# Shaping an antibody to a MoaD/ThiS family protein

How do you grip a surface where oily side chains sit among charges of both signs? A binder has to cover the hydrophobic parts while giving any buried polar group a partner to replace the water it loses. That is the problem on this MoaD/ThiS family protein from Burkholderiales, where the site spans a strand, a short helix and the adjoining loops.

Target sequence: MSLPNDPDDAPTSLSFTVTVNAQARTLPAASTLADLMALIGETSTATAPATATAVNGEFVPISRRAARTLREGDQVTCFQLIVGG

The binder is an antibody Fv with a heavy chain (HC) and a light chain (LC), each numbered sequentially rather than by an antibody scheme. Residues without a chain label belong to the target.

Starting sequence: VH: DVQLQESGPSLVKPSQTLSLTCSVTGDSVSSNAWSWIRKFPGNRLEYMGYVLLSGLIVYNPSLKSRISITRDTSKNQYYLDLNSVTTEDTATYYCANAIGEYWGQGTLVTVSA VL: DIVLTQSPATLSVTPGNSVSLSCRASQSVRDQLHWYQQKSHESPRLLIKYSDELASGIPSRFRGRGRGTRFRLSINSVETEDFGMYFCQQSSGYPLTFGGGTKLEIK

Predicted complex (target, then binder):
Amino acid sequence: MSLPNDPDDAPTSLSFTVTVNAQARTLPAASTLADLMALIGETSTATAPATATAVNGEFVPISRRAARTLREGDQVTCFQLIVGG
Amino acid sequence: DVQLQESGPSLVKPSQTLSLTCSVTGDSVSSNAWSWIRKFPGNRLEYMGYVLLSGLIVYNPSLKSRISITRDTSKNQYYLDLNSVTTEDTATYYCANAIGEYWGQGTLVTVSA
Amino acid sequence: DIVLTQSPATLSVTPGNSVSLSCRASQSVRDQLHWYQQKSHESPRLLIKYSDELASGIPSRFRGRGRGTRFRLSINSVETEDFGMYFCQQSSGYPLTFGGGTKLEIK
Repeated sequence: MSLPNDPDDAPTSLSFTVTVNAQARTLPAASTLADLMALIGETSTATAPATATAVNGEFVPISRRAARTLREGDQVTCFQLIVGG
Repeated sequence: DVQLQESGPSLVKPSQTLSLTCSVTGDSVSSNAWSWIRKFPGNRLEYMGYVLLSGLIVYNPSLKSRISITRDTSKNQYYLDLNSVTTEDTATYYCANAIGEYWGQGTLVTVSA
Repeated sequence: DIVLTQSPATLSVTPGNSVSLSCRASQSVRDQLHWYQQKSHESPRLLIKYSDELASGIPSRFRGRGRGTRFRLSINSVETEDFGMYFCQQSSGYPLTFGGGTKLEIK
């Protein structure tokens, strides 16, 4: 990405705010749900249980996170899926 | 287990481009947000920029005219290019994921004639 | 730029005692304030994310608190492996910035 350092850089348009479990989180513009999960340290690994996500009350599976662009005011809910038992 | 390893020259002449590679193992470079951070003499840390999973890049504005961060998913690596270096760019350079869970060991780059 | 001011610059402590380190932001960062430790000849290590969330593998003697512009990192019963540099870092505004650090050293 090639961005000039000129007066067209709007300070507040470079980022936006969502909530994650009711806590405000500032993100770079055009961030996806997958980006958010990495920025809050909730990415899945081969050895970690998957964190489930919903945006504005609608479930978003891991496979769809990269396609889900977030917007100002989106409400993200993160919760643990416990399987088995 | 995620591991990061910086590689590149330890000595660069003024006006040249500083190019570093971060090799990632234990995770896909496309599955996290990856950053470059440098530590100057005197213990001052500077966040240089990061690349998101989407490919969106956020640069420190003080470096924006000189910095480039890129990825190569086939090699599982990401890169730093810093153009037109001066002696003030002498620092230890670290690769890390954006939140700082994983760090490389750091590589000292000296800019000197 | 959001300036993070850490105090004190150096803190001397006898192992077994408790300490508290300060980080003050020039404007509100809400809770988007993180803490790192860096020992001599090592890379930084994430201790606390988002003001008070203990990072994976970090001992419970570390505790973060704060919101807005005033943040603290506490270490209960300092151990010999805790000596080194401590940095705060904010992710609320661009560019992302670090504090100047606090050196924790043996008394």

At the start, the second heavy-chain binding loop, CDR-H2, covers Pro28 and Leu39 and hydrogen bonds to Asp35. The light chain meets the strand around Arg25 and Thr26 and reaches the end of the helix at Ile40.

All structures and outcomes here are computed predictions, and none is a laboratory measurement. Each variant is compared with the parent sequence, the best design so far, and its substitutions carry forward only if it does better.

## LC p.Gln32Gly

What happens when this CDR-L1 glutamine loses its side chain?

Prediction: The variant outperforms in silico and becomes the parent sequence. LC Gln32 lies against Arg25 and Thr26, hydrogen bonding to the threonine's backbone and side chain. Glycine makes no lasting contact, and LC Tyr50 also loses its hydrogen bond to the Leu39 backbone. These losses do not explain the gain.

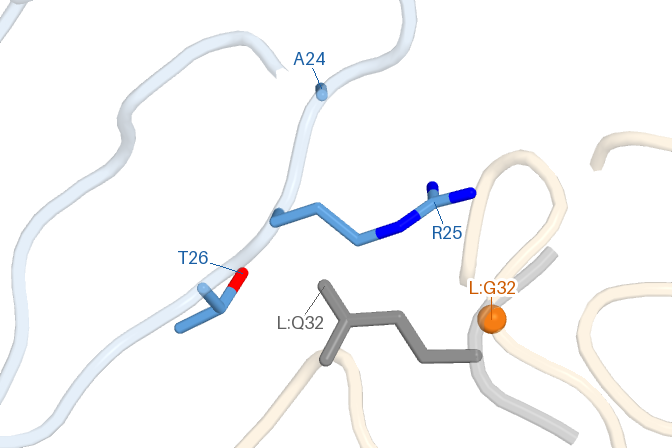
LC p.Gln32Gly, with the old residue in gray, the new one in orange, and target Ala24, Arg25 and Thr26 in blue. These views use one predicted model apiece and draw its polar contacts as dashes; some don't hold up in repeat predictions, and the text doesn't count them.

## HC p.Ser54Arg

How does a long, positive arginine compare with serine in CDR-H2?

Prediction: The modelled interaction gets weaker. HC Ser54 hydrogen bonds to Asp35 through both its backbone and its hydroxyl. Arginine might seem a natural partner for aspartate, but it rests on Thr32 and gives up those bonds. Local geometry appears to matter more here than opposite charge.

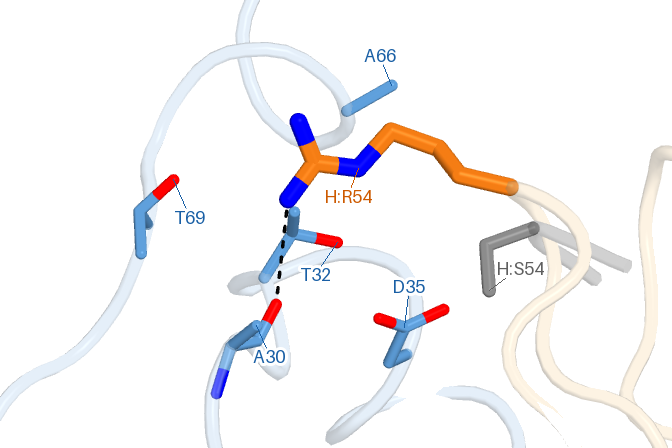
HC p.Ser54Arg near target Ala30, Thr32 and Asp35.

## LC p.Arg30Tyr

What does an aromatic ring do in place of this CDR-L1 arginine?

Prediction: Predicted affinity is lower. LC Arg30 leans on Ala24, whereas tyrosine finds no stable contact. The flexible arginine can probably settle along the strand in a way the rigid ring cannot.

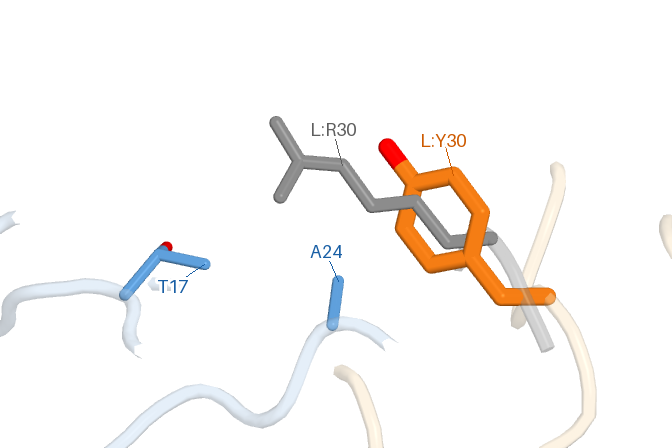
LC p.Arg30Tyr with target Thr17 and Ala24.

## HC p.Ile99Thr

How does CDR-H3 respond to a smaller, more polar branched residue?

Prediction: The variant is expected to be a much weaker binder. HC Ile99 only grazes Ala38, Leu39 and Gly41. Threonine sits against Leu39 and HC Leu53 gains contact with Ala38, but framework residue LC Lys49 loses its hydrogen bond to the Ile40 backbone. That loss, or the cost of placing a hydroxyl against a hydrophobic surface, may outweigh the added packing.

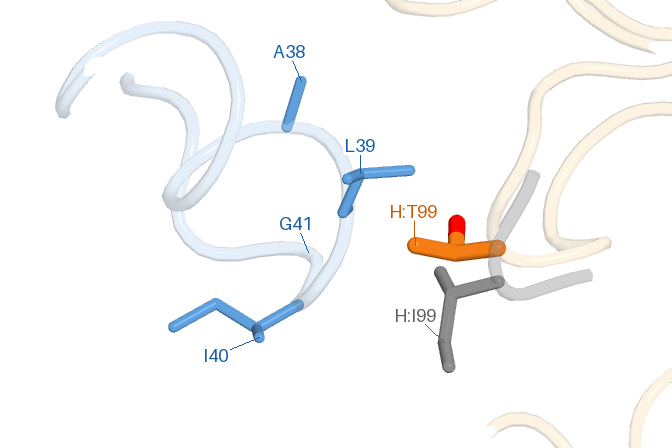
HC p.Ile99Thr beside target Ala38, Leu39, Ile40 and Gly41.

## HC p.Leu52His

What follows when histidine replaces this CDR-H2 leucine?

Prediction: The predicted effect is strongly negative. HC Leu52 spans Pro28, Asp35 and Leu39, between the strand and the helix. With histidine, the antibody cannot be placed reliably on the target, so the new contacts are unknown. A flat, polar ring is plausibly a poor match for this largely oily spot.

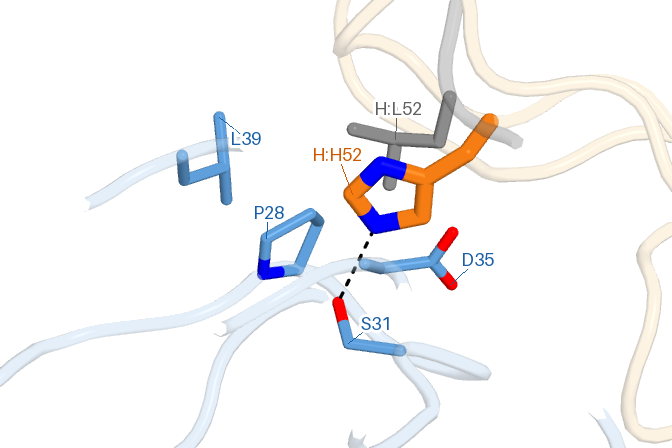
HC p.Leu52His among target Pro28, Asp35 and Leu39.

## HC p.Ala33Trp

What if a CDR-H1 methyl group grows into the largest side chain?

Prediction: This variant underperforms badly in silico. HC Ala33 just brushes Ala38 and Leu39, and the tryptophan variant yields no trustworthy binding arrangement. Light contact need not mean spare room, and the indole probably crowds the helix or neighboring antibody loops.

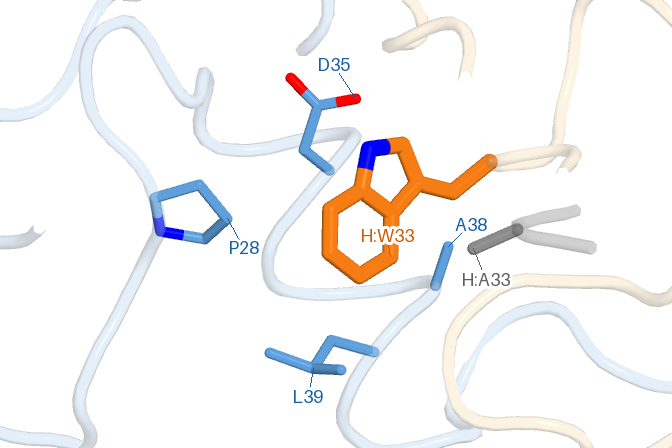
HC p.Ala33Trp with target Pro28, Asp35, Ala38 and Leu39.

## HC p.Leu56Asp and LC p.Ser92Asp

How do added negative charges in CDR-H2 and CDR-L3 play out?

Prediction: Predicted affinity is much lower. HC Leu56 touches Pro28 in the parent sequence, but its replacement has no steady partner, and HC Ser54 loses its side-chain bond to Asp35. LC Asp92 keeps the serine's backbone hydrogen bond to Thr26 and adds one from its side chain. Disturbing CDR-H2 may cost more than this bond repays, though neither substitution is tested alone.

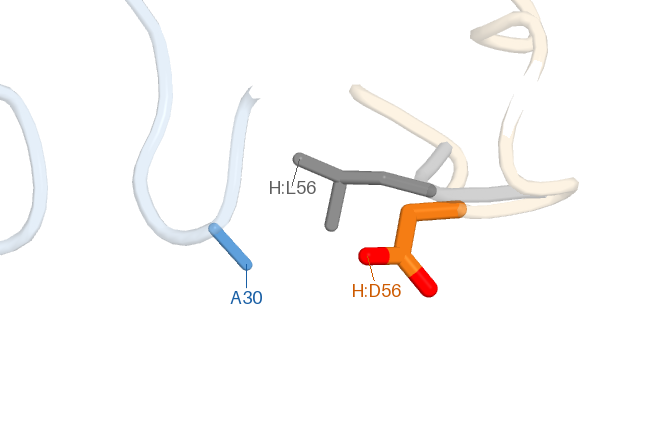
HC p.Leu56Asp near target Ala30, with the old binder overlaid on the new pose.

## HC p.Leu53Gln

What does a polar amide change at this CDR-H2 leucine?

Prediction: The modelled interaction gets far weaker. Both residues hydrogen bond to Asp35 through their backbone, but only leucine nestles against Ala34. This suggests that nonpolar contact with the helix matters even when the backbone bond survives.

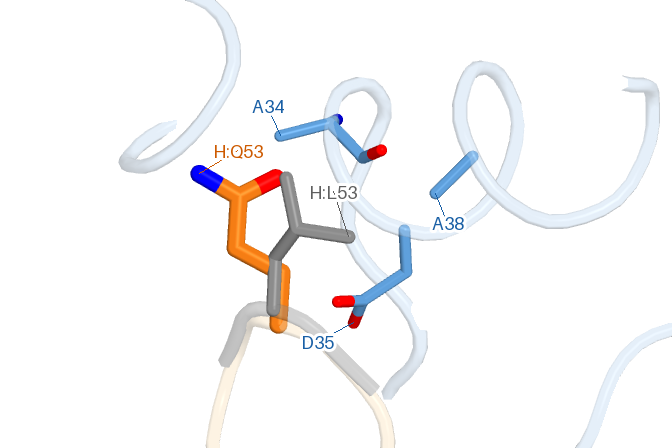
HC p.Leu53Gln beside target Ala34, Asp35 and Ala38.

## HC p.Ser54Ala

What happens if this CDR-H2 serine loses only its hydroxyl?

Prediction: A much weaker binder is expected. Alanine scarcely reaches Asp35, and the serine's backbone hydrogen bond disappears along with the side-chain one. Arginine loses the same bonds, so the hydroxyl may both engage the carboxylate and hold the loop in position.

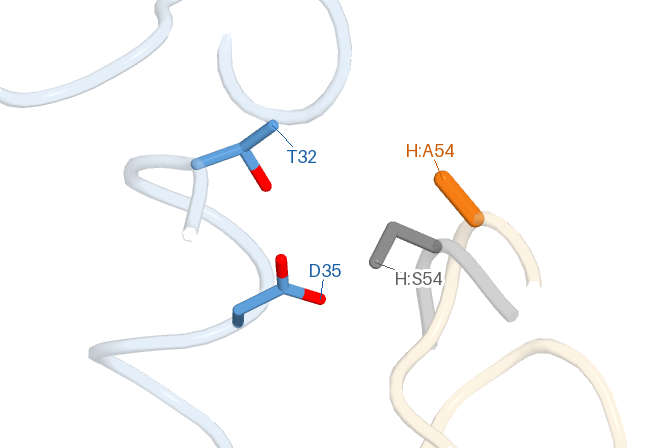
HC p.Ser54Ala with target Thr32 and Asp35.

## HC p.Val58Tyr and HC p.Glu101Lys

What comes of pairing a larger CDR-H2 residue with a charge reversal in CDR-H3?

Prediction: Predicted affinity is higher, and both substitutions join the parent sequence. HC Val58 contacts Pro28 and HC Glu101 skims Gly41, while neither replacement touches the target consistently. However, LC Lys49 gains a salt bridge with Glu42. Removing a nearby negative charge could favor that pairing, but the credit cannot be assigned to either substitution.

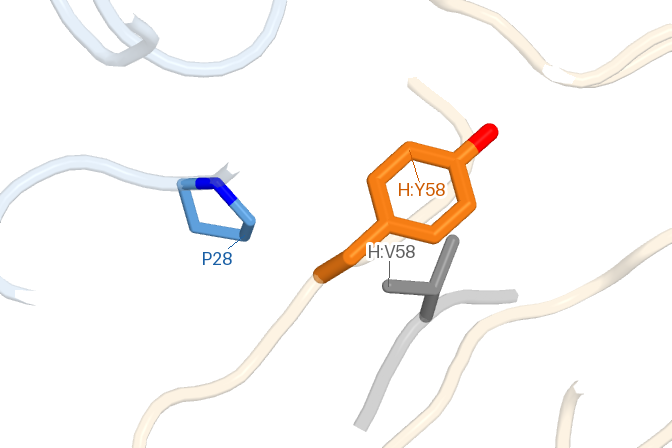
HC p.Val58Tyr near target Pro28.

## HC p.Ala33Tyr and LC p.Tyr94Phe

What if CDR-H1 gains a ring while CDR-L3 sheds a hydroxyl?

Prediction: The pair underperforms by a wide margin in silico. In the parent sequence, HC Ala33 lightly touches Ala38 and Leu39, and LC Tyr94 rests on Ser15 and Thr26. The variant gives no dependable complex. The similar result with tryptophan suggests crowding at HC position 33, though the lost hydroxyl may also contribute.

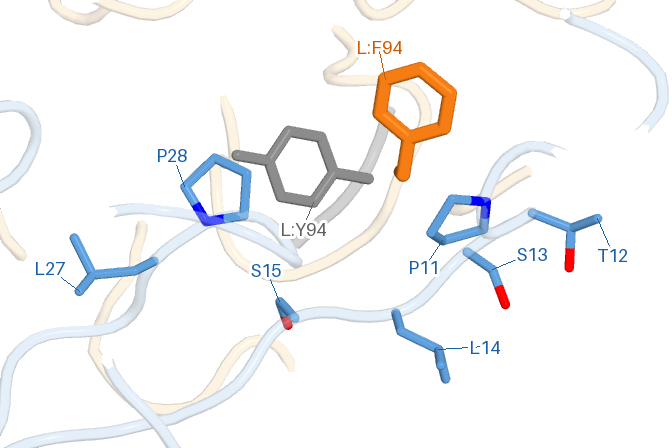
LC p.Tyr94Phe with target residues including Ser15, Leu27 and Pro28.

## HC p.Leu56Val

How does a shorter hydrophobic side chain fare at this CDR-H2 position?

Prediction: Predicted affinity is about the same, so the parent sequence keeps leucine. HC Leu56 now lies on Ala30 and Ser31, while valine meets Pro28 and Ala30. One modest patch of contact seems to stand in for another.

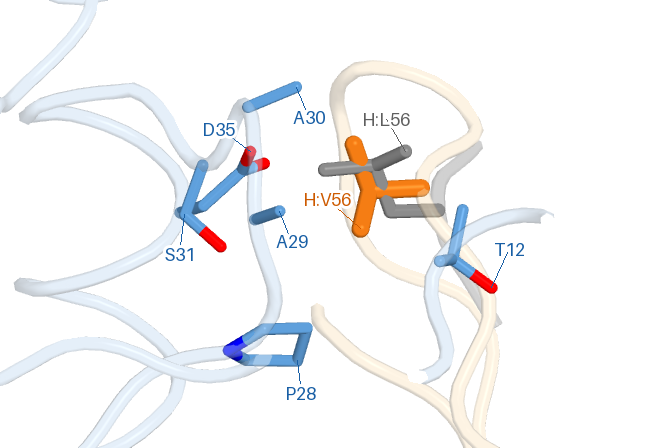
HC p.Leu56Val near target Pro28, Ala30 and Ser31.

## LC p.Pro95Met

What happens when flexible methionine replaces the CDR-L3 proline?

Prediction: The predicted effect is large and negative. Neither residue holds a contact with the target, yet the antibody shifts. LC Lys49 loses its hydrogen bond to the Gly41 backbone and its salt bridge with Glu42, although a like-charge approach between LC Glu53 and Glu42 also goes. Proline probably maintains a loop shape that helps seat the whole interface.

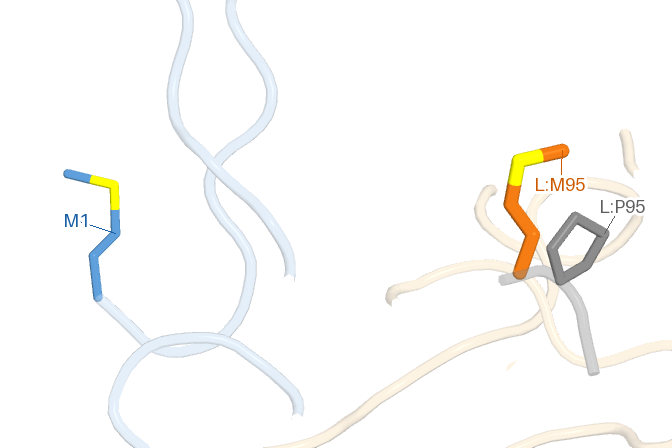
LC p.Pro95Met with target Met1.

## HC p.Leu53Lys and HC p.Leu56Ile

How does CDR-H2 take a positive charge together with a change in branching?

Prediction: The modelled interaction gets much weaker. HC Lys53 retains the leucine's Ala34 contact and backbone bond to Asp35, and also reaches Ala38. HC Ile56 keeps Ala30 but lets go of Ser31. The antibody moves, and LC Lys49 loses its bond to the Gly41 backbone. A charge against the helix alanines may be costly, but this pair alone cannot show that.

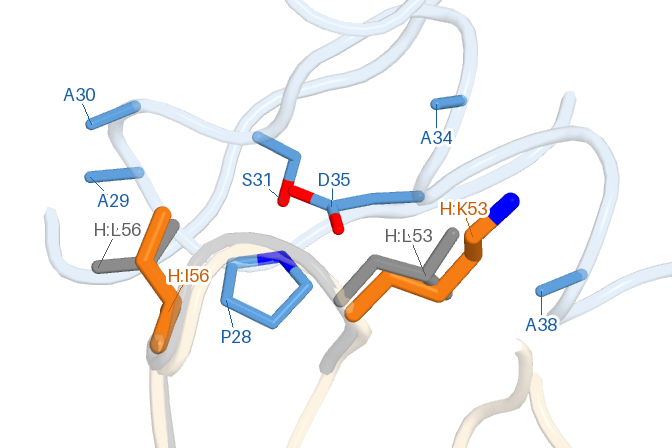
HC p.Leu53Lys and HC p.Leu56Ile with target Ala30, Ser31, Ala34, Asp35 and Ala38.

## LC p.Tyr50Arg

What follows when a CDR-L2 ring becomes a positive side chain?

Prediction: Predicted affinity is far lower. LC Tyr50 lies against Arg25 and Ile40. Arginine keeps the Ile40 contact, hydrogen bonds to that residue's backbone and forms a salt bridge with Glu42, but its charge sits close to Arg25. LC Lys49 loses its bonds to the Ile40 and Gly41 backbones, and LC Tyr94 leaves Ser15. Repulsion and displaced neighbors probably outweigh the new bonds.

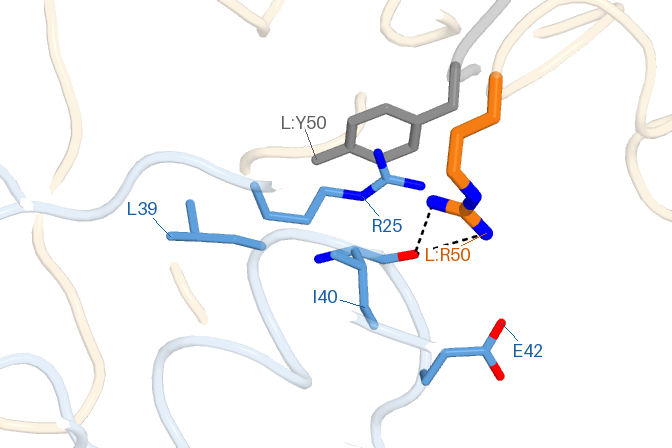
LC p.Tyr50Arg among target Arg25, Leu39, Ile40 and Glu42.

## HC p.Leu53Pro

What does proline's closed ring do in CDR-H2?

Prediction: The variant is expected to be a stronger binder and becomes the parent sequence. Proline has no backbone NH and gives up the leucine's hydrogen bond to Asp35, as well as the Ala34 contact. Instead it fits against Asp35 and Ala38, and HC Ala33 now packs against Ala38 too. A snugger fit and a stiffer loop may more than repay the lost bond.

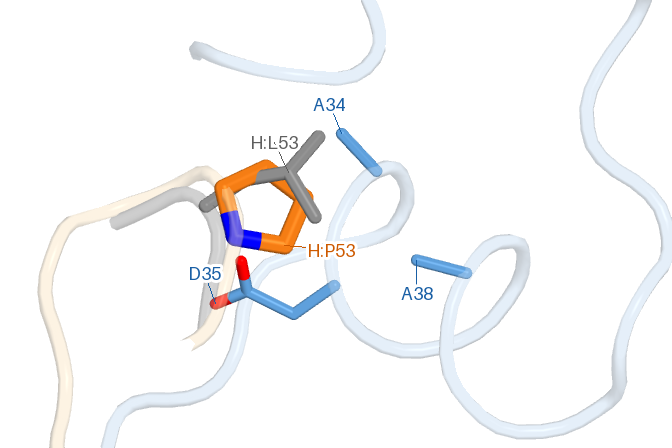
HC p.Leu53Pro beside target Ala34, Asp35 and Ala38.

## HC p.Pro53Val and HC p.Ala98Val

How do valines in CDR-H2 and CDR-H3 fare together?

Prediction: The variant underperforms markedly in silico. HC Val53 keeps the proline's Asp35 contact, trades Ala38 for Ala34 and restores the backbone bond to Asp35. HC Val98 presses on Leu39, which alanine hardly reaches. Elsewhere, HC Tyr50 loses contact with Pro28, HC Leu56 with Ser31, and LC Tyr94 with Thr26. A looser loop or extra bulk could unsettle the wider interface, but the two cannot be separated here.

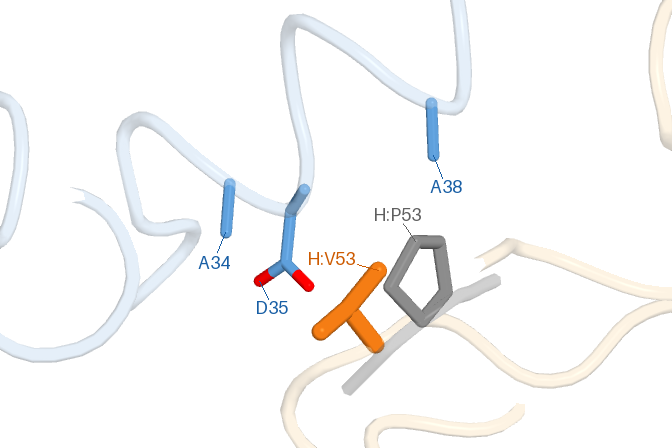
HC p.Pro53Val with target Ala34, Asp35 and Ala38.

## HC p.Leu56Ile

What does this change of branching in CDR-H2 do by itself?

Prediction: The modelled interaction is essentially unchanged, and leucine stays. Isoleucine keeps the Ala30 contact and exchanges Ser31 for Pro28, just as valine does. This points to HC Lys53 as the likelier problem in the earlier pair, although the parent sequence now differs.

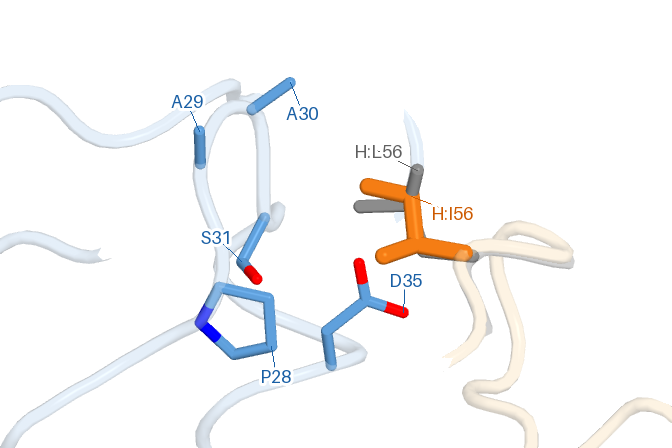
HC p.Leu56Ile near target Pro28, Ala30 and Ser31.

## What this target wants from a binder

The best design carries LC p.Gln32Gly, HC p.Leu53Pro, HC p.Val58Tyr and HC p.Glu101Lys. It far outperforms the starting antibody in silico, and its interface is predicted with confidence.

Final sequence: VH: DVQLQESGPSLVKPSQTLSLTCSVTGDSVSSNAWSWIRKFPGNRLEYMGYVLPSGLIYYNPSLKSRISITRDTSKNQYYLDLNSVTTEDTATYYCANAIGKYWGQGTLVTVSA VL: DIVLTQSPATLSVTPGNSVSLSCRASQSVRDGLHWYQQKSHESPRLLIKYSDELASGIPSRFRGRGRGTRFRLSINSVETEDFGMYFCQQSSGYPLTFGGGTKLEIK

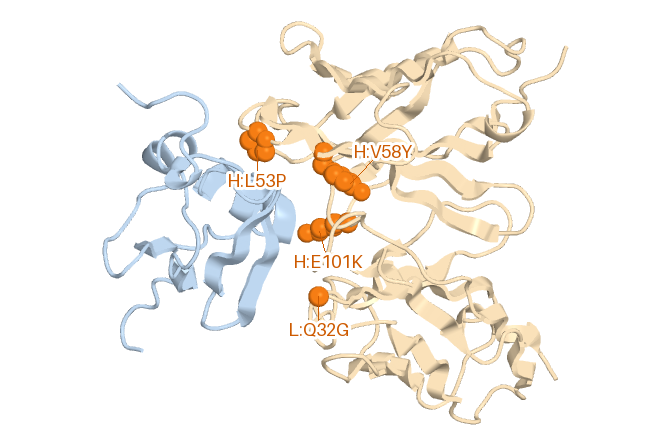
The final complex, with the target in pale blue, the binder in pale orange and side chains that differ from the start as orange spheres.

The predictions favor nonpolar cover for Pro28 and Leu39 from HC Tyr50 and HC Leu52, with compact HC Ala33 and HC Pro53 against the helix and the HC Ser54 hydroxyl on Asp35. Isoleucine is preferred to threonine at HC position 99, while HC position 56 accepts leucine, valine or isoleucine.

On the light chain, they favor flexible LC Arg30 along the strand, glycine at LC position 32 and the uncharged LC Tyr50 ring on Arg25 and Ile40. LC Asp31 and LC Lys49 supply opposite charges for Arg25 and Glu42, respectively.

They disfavor large rings at HC position 33, the polar or charged replacements tried at hydrophobic contacts, and the loss of LC Pro95, which seems to act through loop shape. An added contact is not enough to raise predicted affinity, so each substitution is best judged by what happens across the whole interface.